The binder covers a surface of the target made of an exposed strand near the N-terminus, a neighbouring stretch of strand and loop, and a short helix at the C-terminus. The target is UPF0235 protein BECKG1743F_GA0114225_111922 from an unclassified Candidatus Kentron, possibly just one domain of it. All structures here are computer models, and the effects on binding are predictions from those models rather than measurements.

The target sequence: MPRDTLILEILVQPRANRNEVAGIHGDRLKIRVTAPPVEGKANEQIIKLLAKVFGVPKSHVMVLCGARSRNKRIGVRNPCIYPDWMKR

The starting design, a 63-residue minibinder: MEEVDHEEFIRRVREYARRNGKSKEYIERHIRKAYEAKERGERFLIFIDPNGRLYYFRIRPDQ

Modelled complex:
Amino acid sequence: MPRDTLILEILVQPRANRNEVAGIHGDRLKIRVTAPPVEGKANEQIIKLLAKVFGVPKSHVMVLCGARSRNKRIGVRNPCIYPDWMKR
Amino acid sequence: MEEVDHEEFIRRVREYARRNGKSKEYIERHIRKAYEAKERGERFLIFIDPNGRLYYFRIRPDQ
């Protein structure tokens, strides 16, 4: 059974007013987080947000690269739900 | 939303660029991304929003 991983290139905007998906700019998904940059709290906020967005457990959301960077690569295994802006 | 391989991605990017006046640099950048994805066995999810704007993400098979 094939299992696909959606690869997201993330641009993190730290110290924002709320945690949210801010939009897509080219091949980057901009995510606002309230946490300071390059800390584990930012990664946890991103993992929680993306797990909810794609309908998967948090364990299916993995930081693949850039754990200490505003530019992160994140894998989402077996997405169950796609957000409305990705559906056509 | 449509899953496509690197050849179809290139074709879609060229068509999009022609219709929307994108530069040759835009096209070349995306062709490079297509070949990099091919090297990794990745495909693309592409879609066009109501304003005609092209969006895409990579898909990596886990097998």

The binder's third strand pairs with the target's N-terminal strand through backbone hydrogen bonds, while its second strand faces the target's C-terminal region. Each trial is compared with the parent sequence, meaning the best design up to that point.

Trial 1 makes I48A, which is expected to hurt. Binder Ile48, on the second strand, only grazes target Arg88, yet with alanine the model cannot place the binder reliably. So light a contact hardly explains this. The larger side chain may help hold the binder's own sheet in shape.

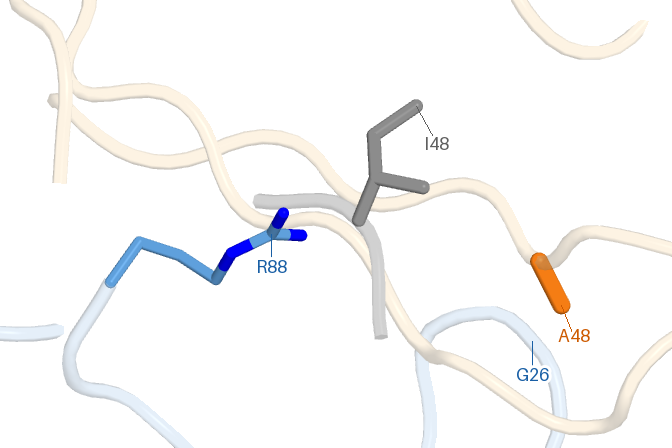
I48A laid onto the parent's pose near target Gly26 and Arg88, with the old side chain gray, the new one orange and target residues blue. The close-ups each come from a single predicted structure, whose polar contacts are dashed; some don't hold up in repeat predictions, and the text doesn't count them.

In trial 2, R60N is expected to give a weaker binder. Arg60, on the binder's third strand, makes a backbone hydrogen bond with target Thr5 and lies against target Ile7. With asparagine, no dependable arrangement of the complex emerges. Asparagine may be too short to cover Ile7, and it generally favors strands less.

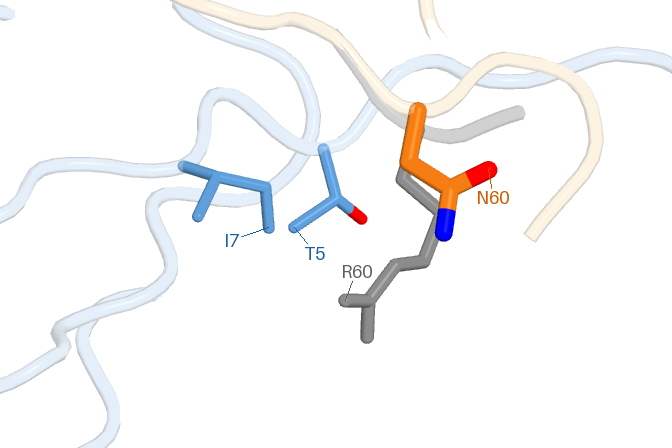
R60N beside target Thr5 and Ile7.

Trial 3 tries R60Q, and binding is expected to stay about the same. Glutamine keeps both the backbone bond to Thr5 and the contact with Ile7, so the positive charge appears dispensable here. Elsewhere, the salt bridge from binder Arg43 to target Asp4 disappears at no evident cost. The parent keeps Arg60.

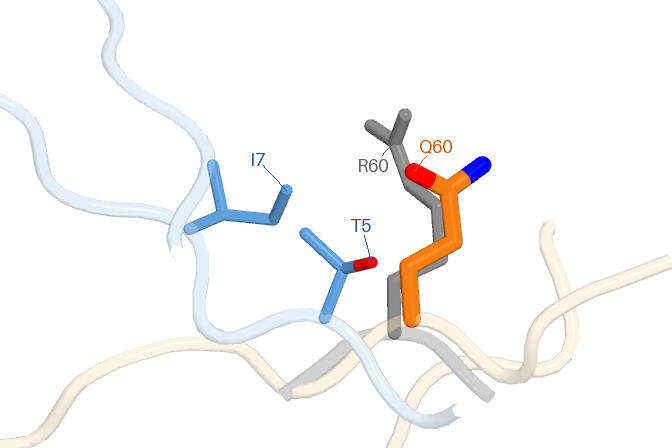
R60Q with target Thr5 and Ile7.

F57E, in trial 4, is expected to hurt. Binder Phe57, on the third strand, nestles among target Leu6, Leu8, Trp85 and Met86, and the glutamate variant has no trustworthy placement. The likely reason is that a carboxylate gives up water to enter this nonpolar patch and cannot replace the ring's packing.

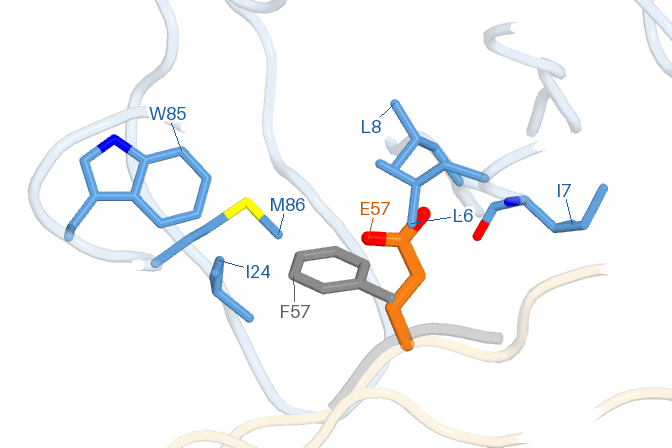
F57E laid onto the parent's pose among target Leu6, Ile7, Leu8, Ile24, Trp85 and Met86.

Trial 5 introduces P61M, with no real change expected. Pro61, late in the binder's third strand, brushes target Arg3 and Asp4, whereas methionine rests against target Pro2. Meanwhile binder Arg60 loses its contact with Ile7 and the Arg43 salt bridge goes, so the gain and losses may cancel.

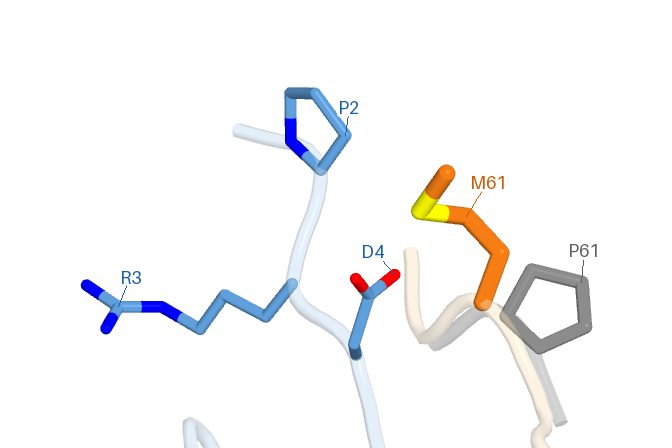
P61M near target Pro2, Arg3 and Asp4.

I48V, in trial 6, is expected to make little difference. Valine skims target Arg88 just as isoleucine does. Both are branched at the beta carbon and suit strands, so valine plausibly supplies support that alanine cannot.

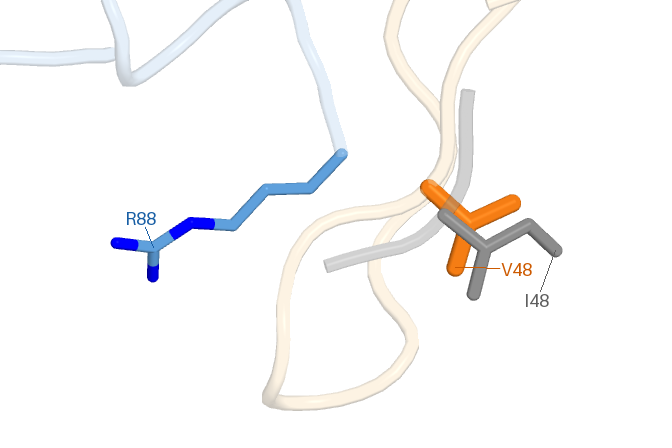
I48V next to target Arg88.

Trial 7 makes R60H, which is expected to bind much like the parent. Histidine preserves the backbone bond to target Thr5 and the packing against Ile7. As with glutamine, a mostly uncharged side chain seems adequate if it reaches Ile7 and leaves the strands paired.

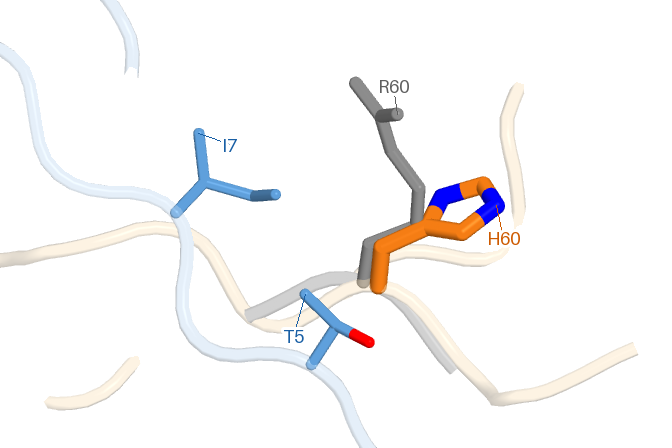
R60H alongside target Thr5 and Ile7.

In trial 8, Q63V is expected to neither help nor hurt. This is the binder's last residue, and neither glutamine nor valine holds a lasting contact with the target, so the added hydrophobicity probably has nothing to bury against. The Arg43 salt bridge again drops out.

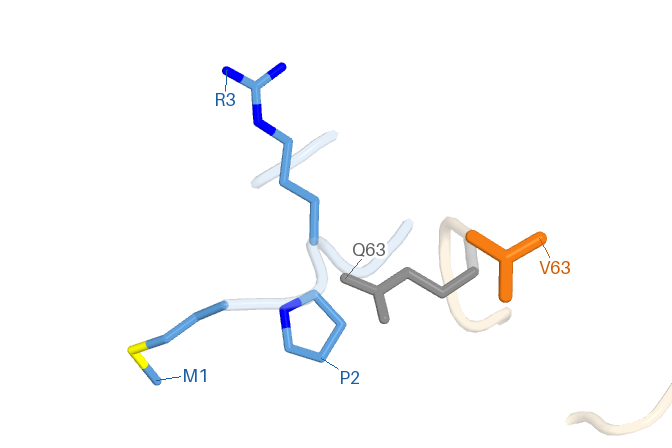
Q63V near target Met1, Pro2 and Arg3.

Trial 9 tests F57Y, and the expected binding is essentially unchanged. Tyrosine still sits against target Leu6, Leu8 and Met86, and it trades the Trp85 contact for a hydrogen bond to the Met86 backbone. Binder Phe47 now meets target Lys87, binder Asp49 meets target Arg88, and binder Tyr55 bonds to the Arg88 backbone. The patch apparently accepts either ring, but the added contacts bring no net advantage, and Phe57 stays.

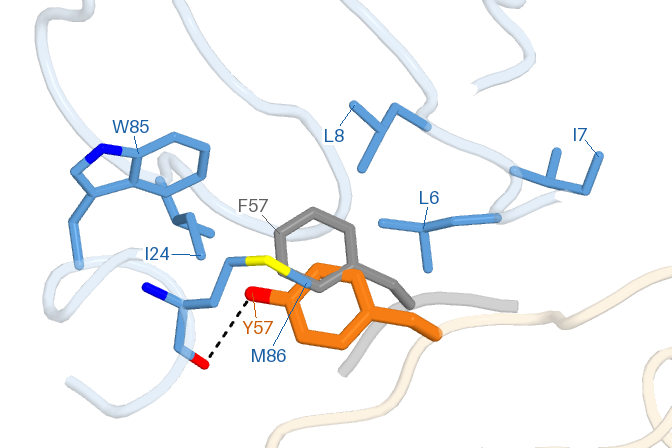
F57Y among target Leu6, Ile7, Leu8, Ile24, Trp85 and Met86.

I27T, in trial 10, is expected to leave binding about where it is. The position lies in the binder's second helix, and neither side chain engages the target. The Arg43 salt bridge is absent once more, suggesting that it is fragile and contributes little.

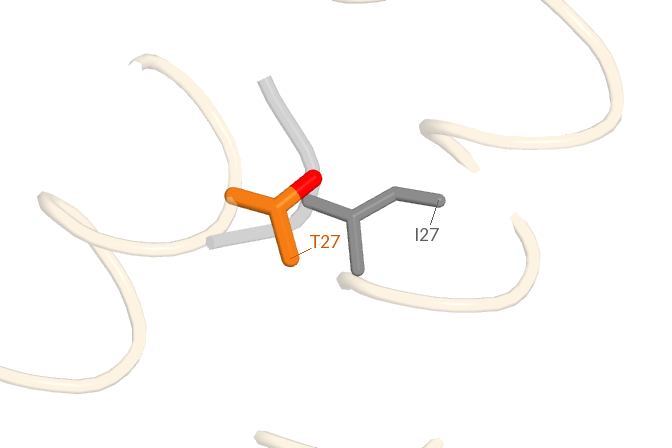
I27T, with no target residue close enough to draw.

With R60Y, trial 11 is expected to produce a weaker binder. The model no longer settles on a bound position, so arginine's contacts with target Thr5 and Ile7 have no clear counterpart. Since glutamine and histidine are tolerated, lost charge is an unlikely cause. Tyrosine may be too bulky and rigid here, just as asparagine may be too short.

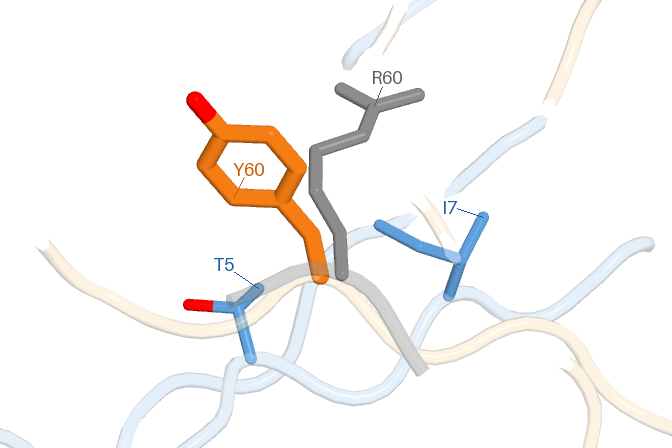
R60Y beside target Thr5 and Ile7.

Trial 12 makes I59Y, which is expected to hurt. Binder Ile59 lies against target Asp4, between the binder residues whose backbones bond to target Ile7 and Thr5. With tyrosine the docking becomes uncertain, perhaps because the large ring crowds the paired strands.

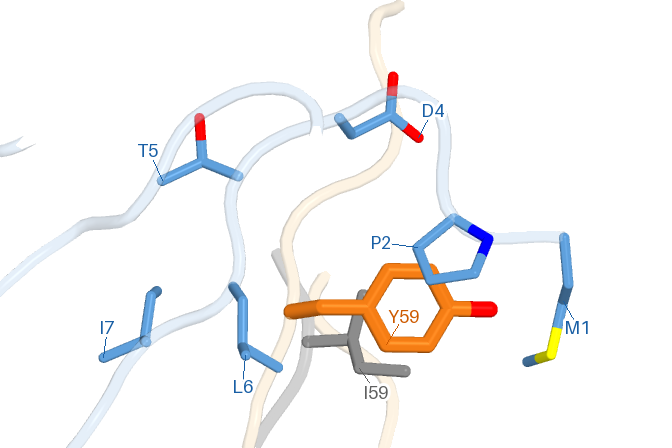
I59Y with target Met1, Pro2, Asp4, Thr5, Leu6 and Ile7.

In trial 13, I48L is expected to give a much stronger binder. Leucine itself has only glancing contact with the target, reaching Trp85 as well as Arg88. The larger changes are nearby: binder Leu45 gains target Leu6, binder Pro50 gains target Trp85, and binder Phe57 gains target Leu29. The salt bridges from binder Arg43 to target Asp4 and from binder Asp62 to target Arg77 are lost.

Leucine keeps the bulk that alanine lacks but branches farther from the backbone than isoleucine or valine, which may let the sheet settle more closely onto the nonpolar surface. The I48L variant becomes the parent sequence.

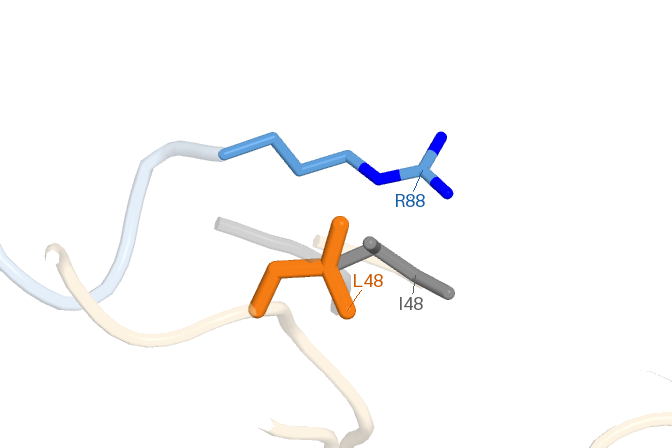
I48L next to target Arg88.

Trial 14 adds K24P to this parent and is expected to hurt. Neither lysine nor proline at this position in the binder's second helix keeps contact with the target, so the interface offers no explanation. Proline restricts the backbone and may alter how the helix sits within the binder.

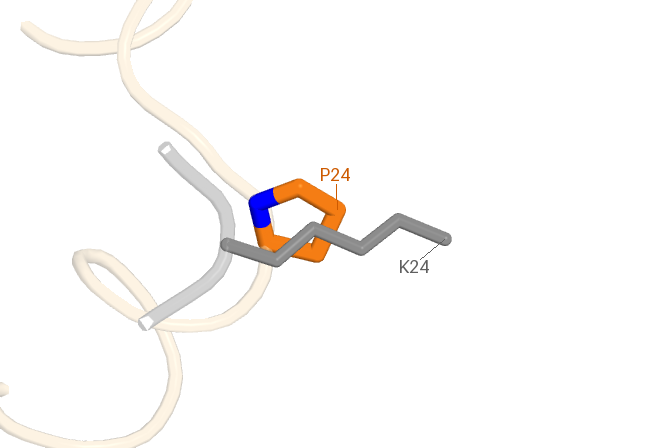
K24P, with no target residue within drawing range.

R53N, in trial 15, is expected to give a far weaker binder. Arg53, on the binder's third strand, lightly touches target Ile24 and Gly26, while the shorter asparagine makes no persistent contact. The Leu45 contact with target Leu6 and the Phe57 contact with target Leu29 both vanish, although the Asp62 salt bridge returns. This partly reverses the changes seen with I48L, suggesting that arginine helps hold the closer fit and that the salt bridge is a poor replacement for it.

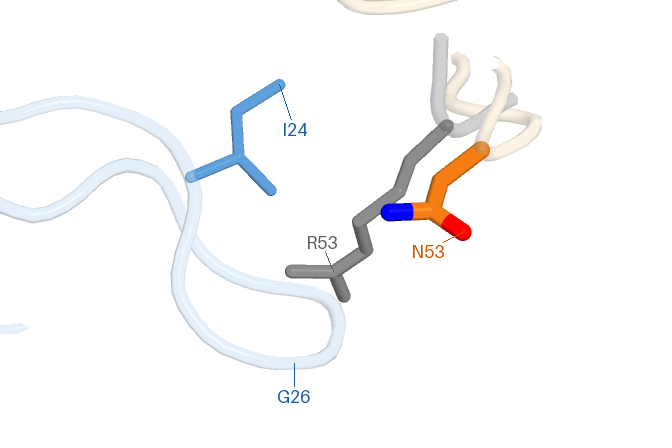
R53N near target Ile24 and Gly26.

Trial 16 makes Y55G, which is expected to help greatly. In the parent, binder Tyr55 on the third strand lies against target Ile24, Asp27 and Arg28 and hydrogen bonds to the backbones of Asp27 and Leu29. Glycine keeps only a faint touch on Ile24. However, binder Asp49 gains a hydrogen bond to the Ile24 backbone, and binder Glu3 no longer sits close to the like-charged target Asp4.

One reading is that the ring acts as a wedge, and removing it lets neighbouring residues approach Ile24. A side chain can be well connected and still hinder the overall fit. This substitution is carried forward.

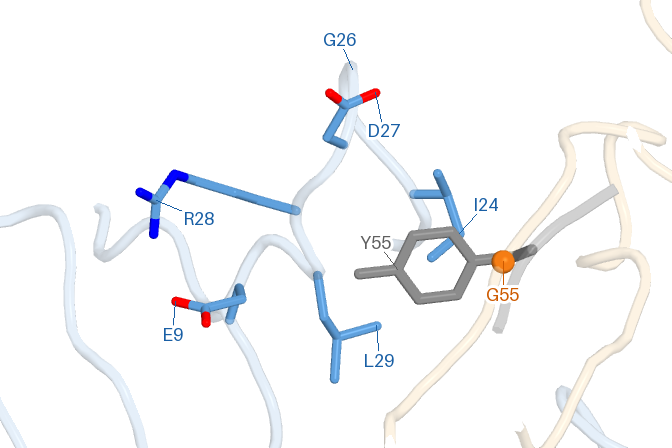
Y55G with target Glu9, Ile24, Gly26, Asp27, Arg28 and Leu29.

The best design overall is I48L/Y55G, which has a confidently modelled interface and is expected to be a much stronger binder than the starting design.

Its sequence: MEEVDHEEFIRRVREYARRNGKSKEYIERHIRKAYEAKERGERFLIFLDPNGRLGYFRIRPDQ

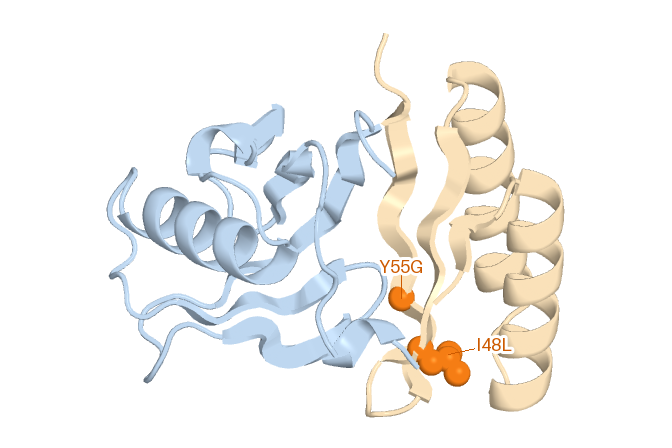
The final complex, with the target pale blue, the binder pale orange and the substituted positions shown as orange spheres.

For this target, the predictions favor strand pairing backed by close nonpolar packing. Binder Arg58, Arg60 and Asp62 make backbone bonds to target Ile7, Thr5 and Arg3, and in the final model binder Leu48 adds one to target Arg88. Position 57 wants an aromatic ring, phenylalanine or tyrosine, against the patch around target Leu8, Trp85 and Met86. Binder Leu45, Phe47 and Pro50 extend that cover, though none is varied here. Position 48 does best with leucine, and position 60 accepts arginine, glutamine or histidine. Around target Ile24, the models favor glycine at 55 and the long side chain of Arg53, which joins Asp49 in bonding to the Ile24 backbone.

The predictions argue against glutamate at 57, alanine at 48, asparagine at 53 or 60, tyrosine at 59 or 60, and proline at 24. They also favor giving up the salt bridges to target Asp4 and Arg77 when a closer fit on the nonpolar surface comes in exchange.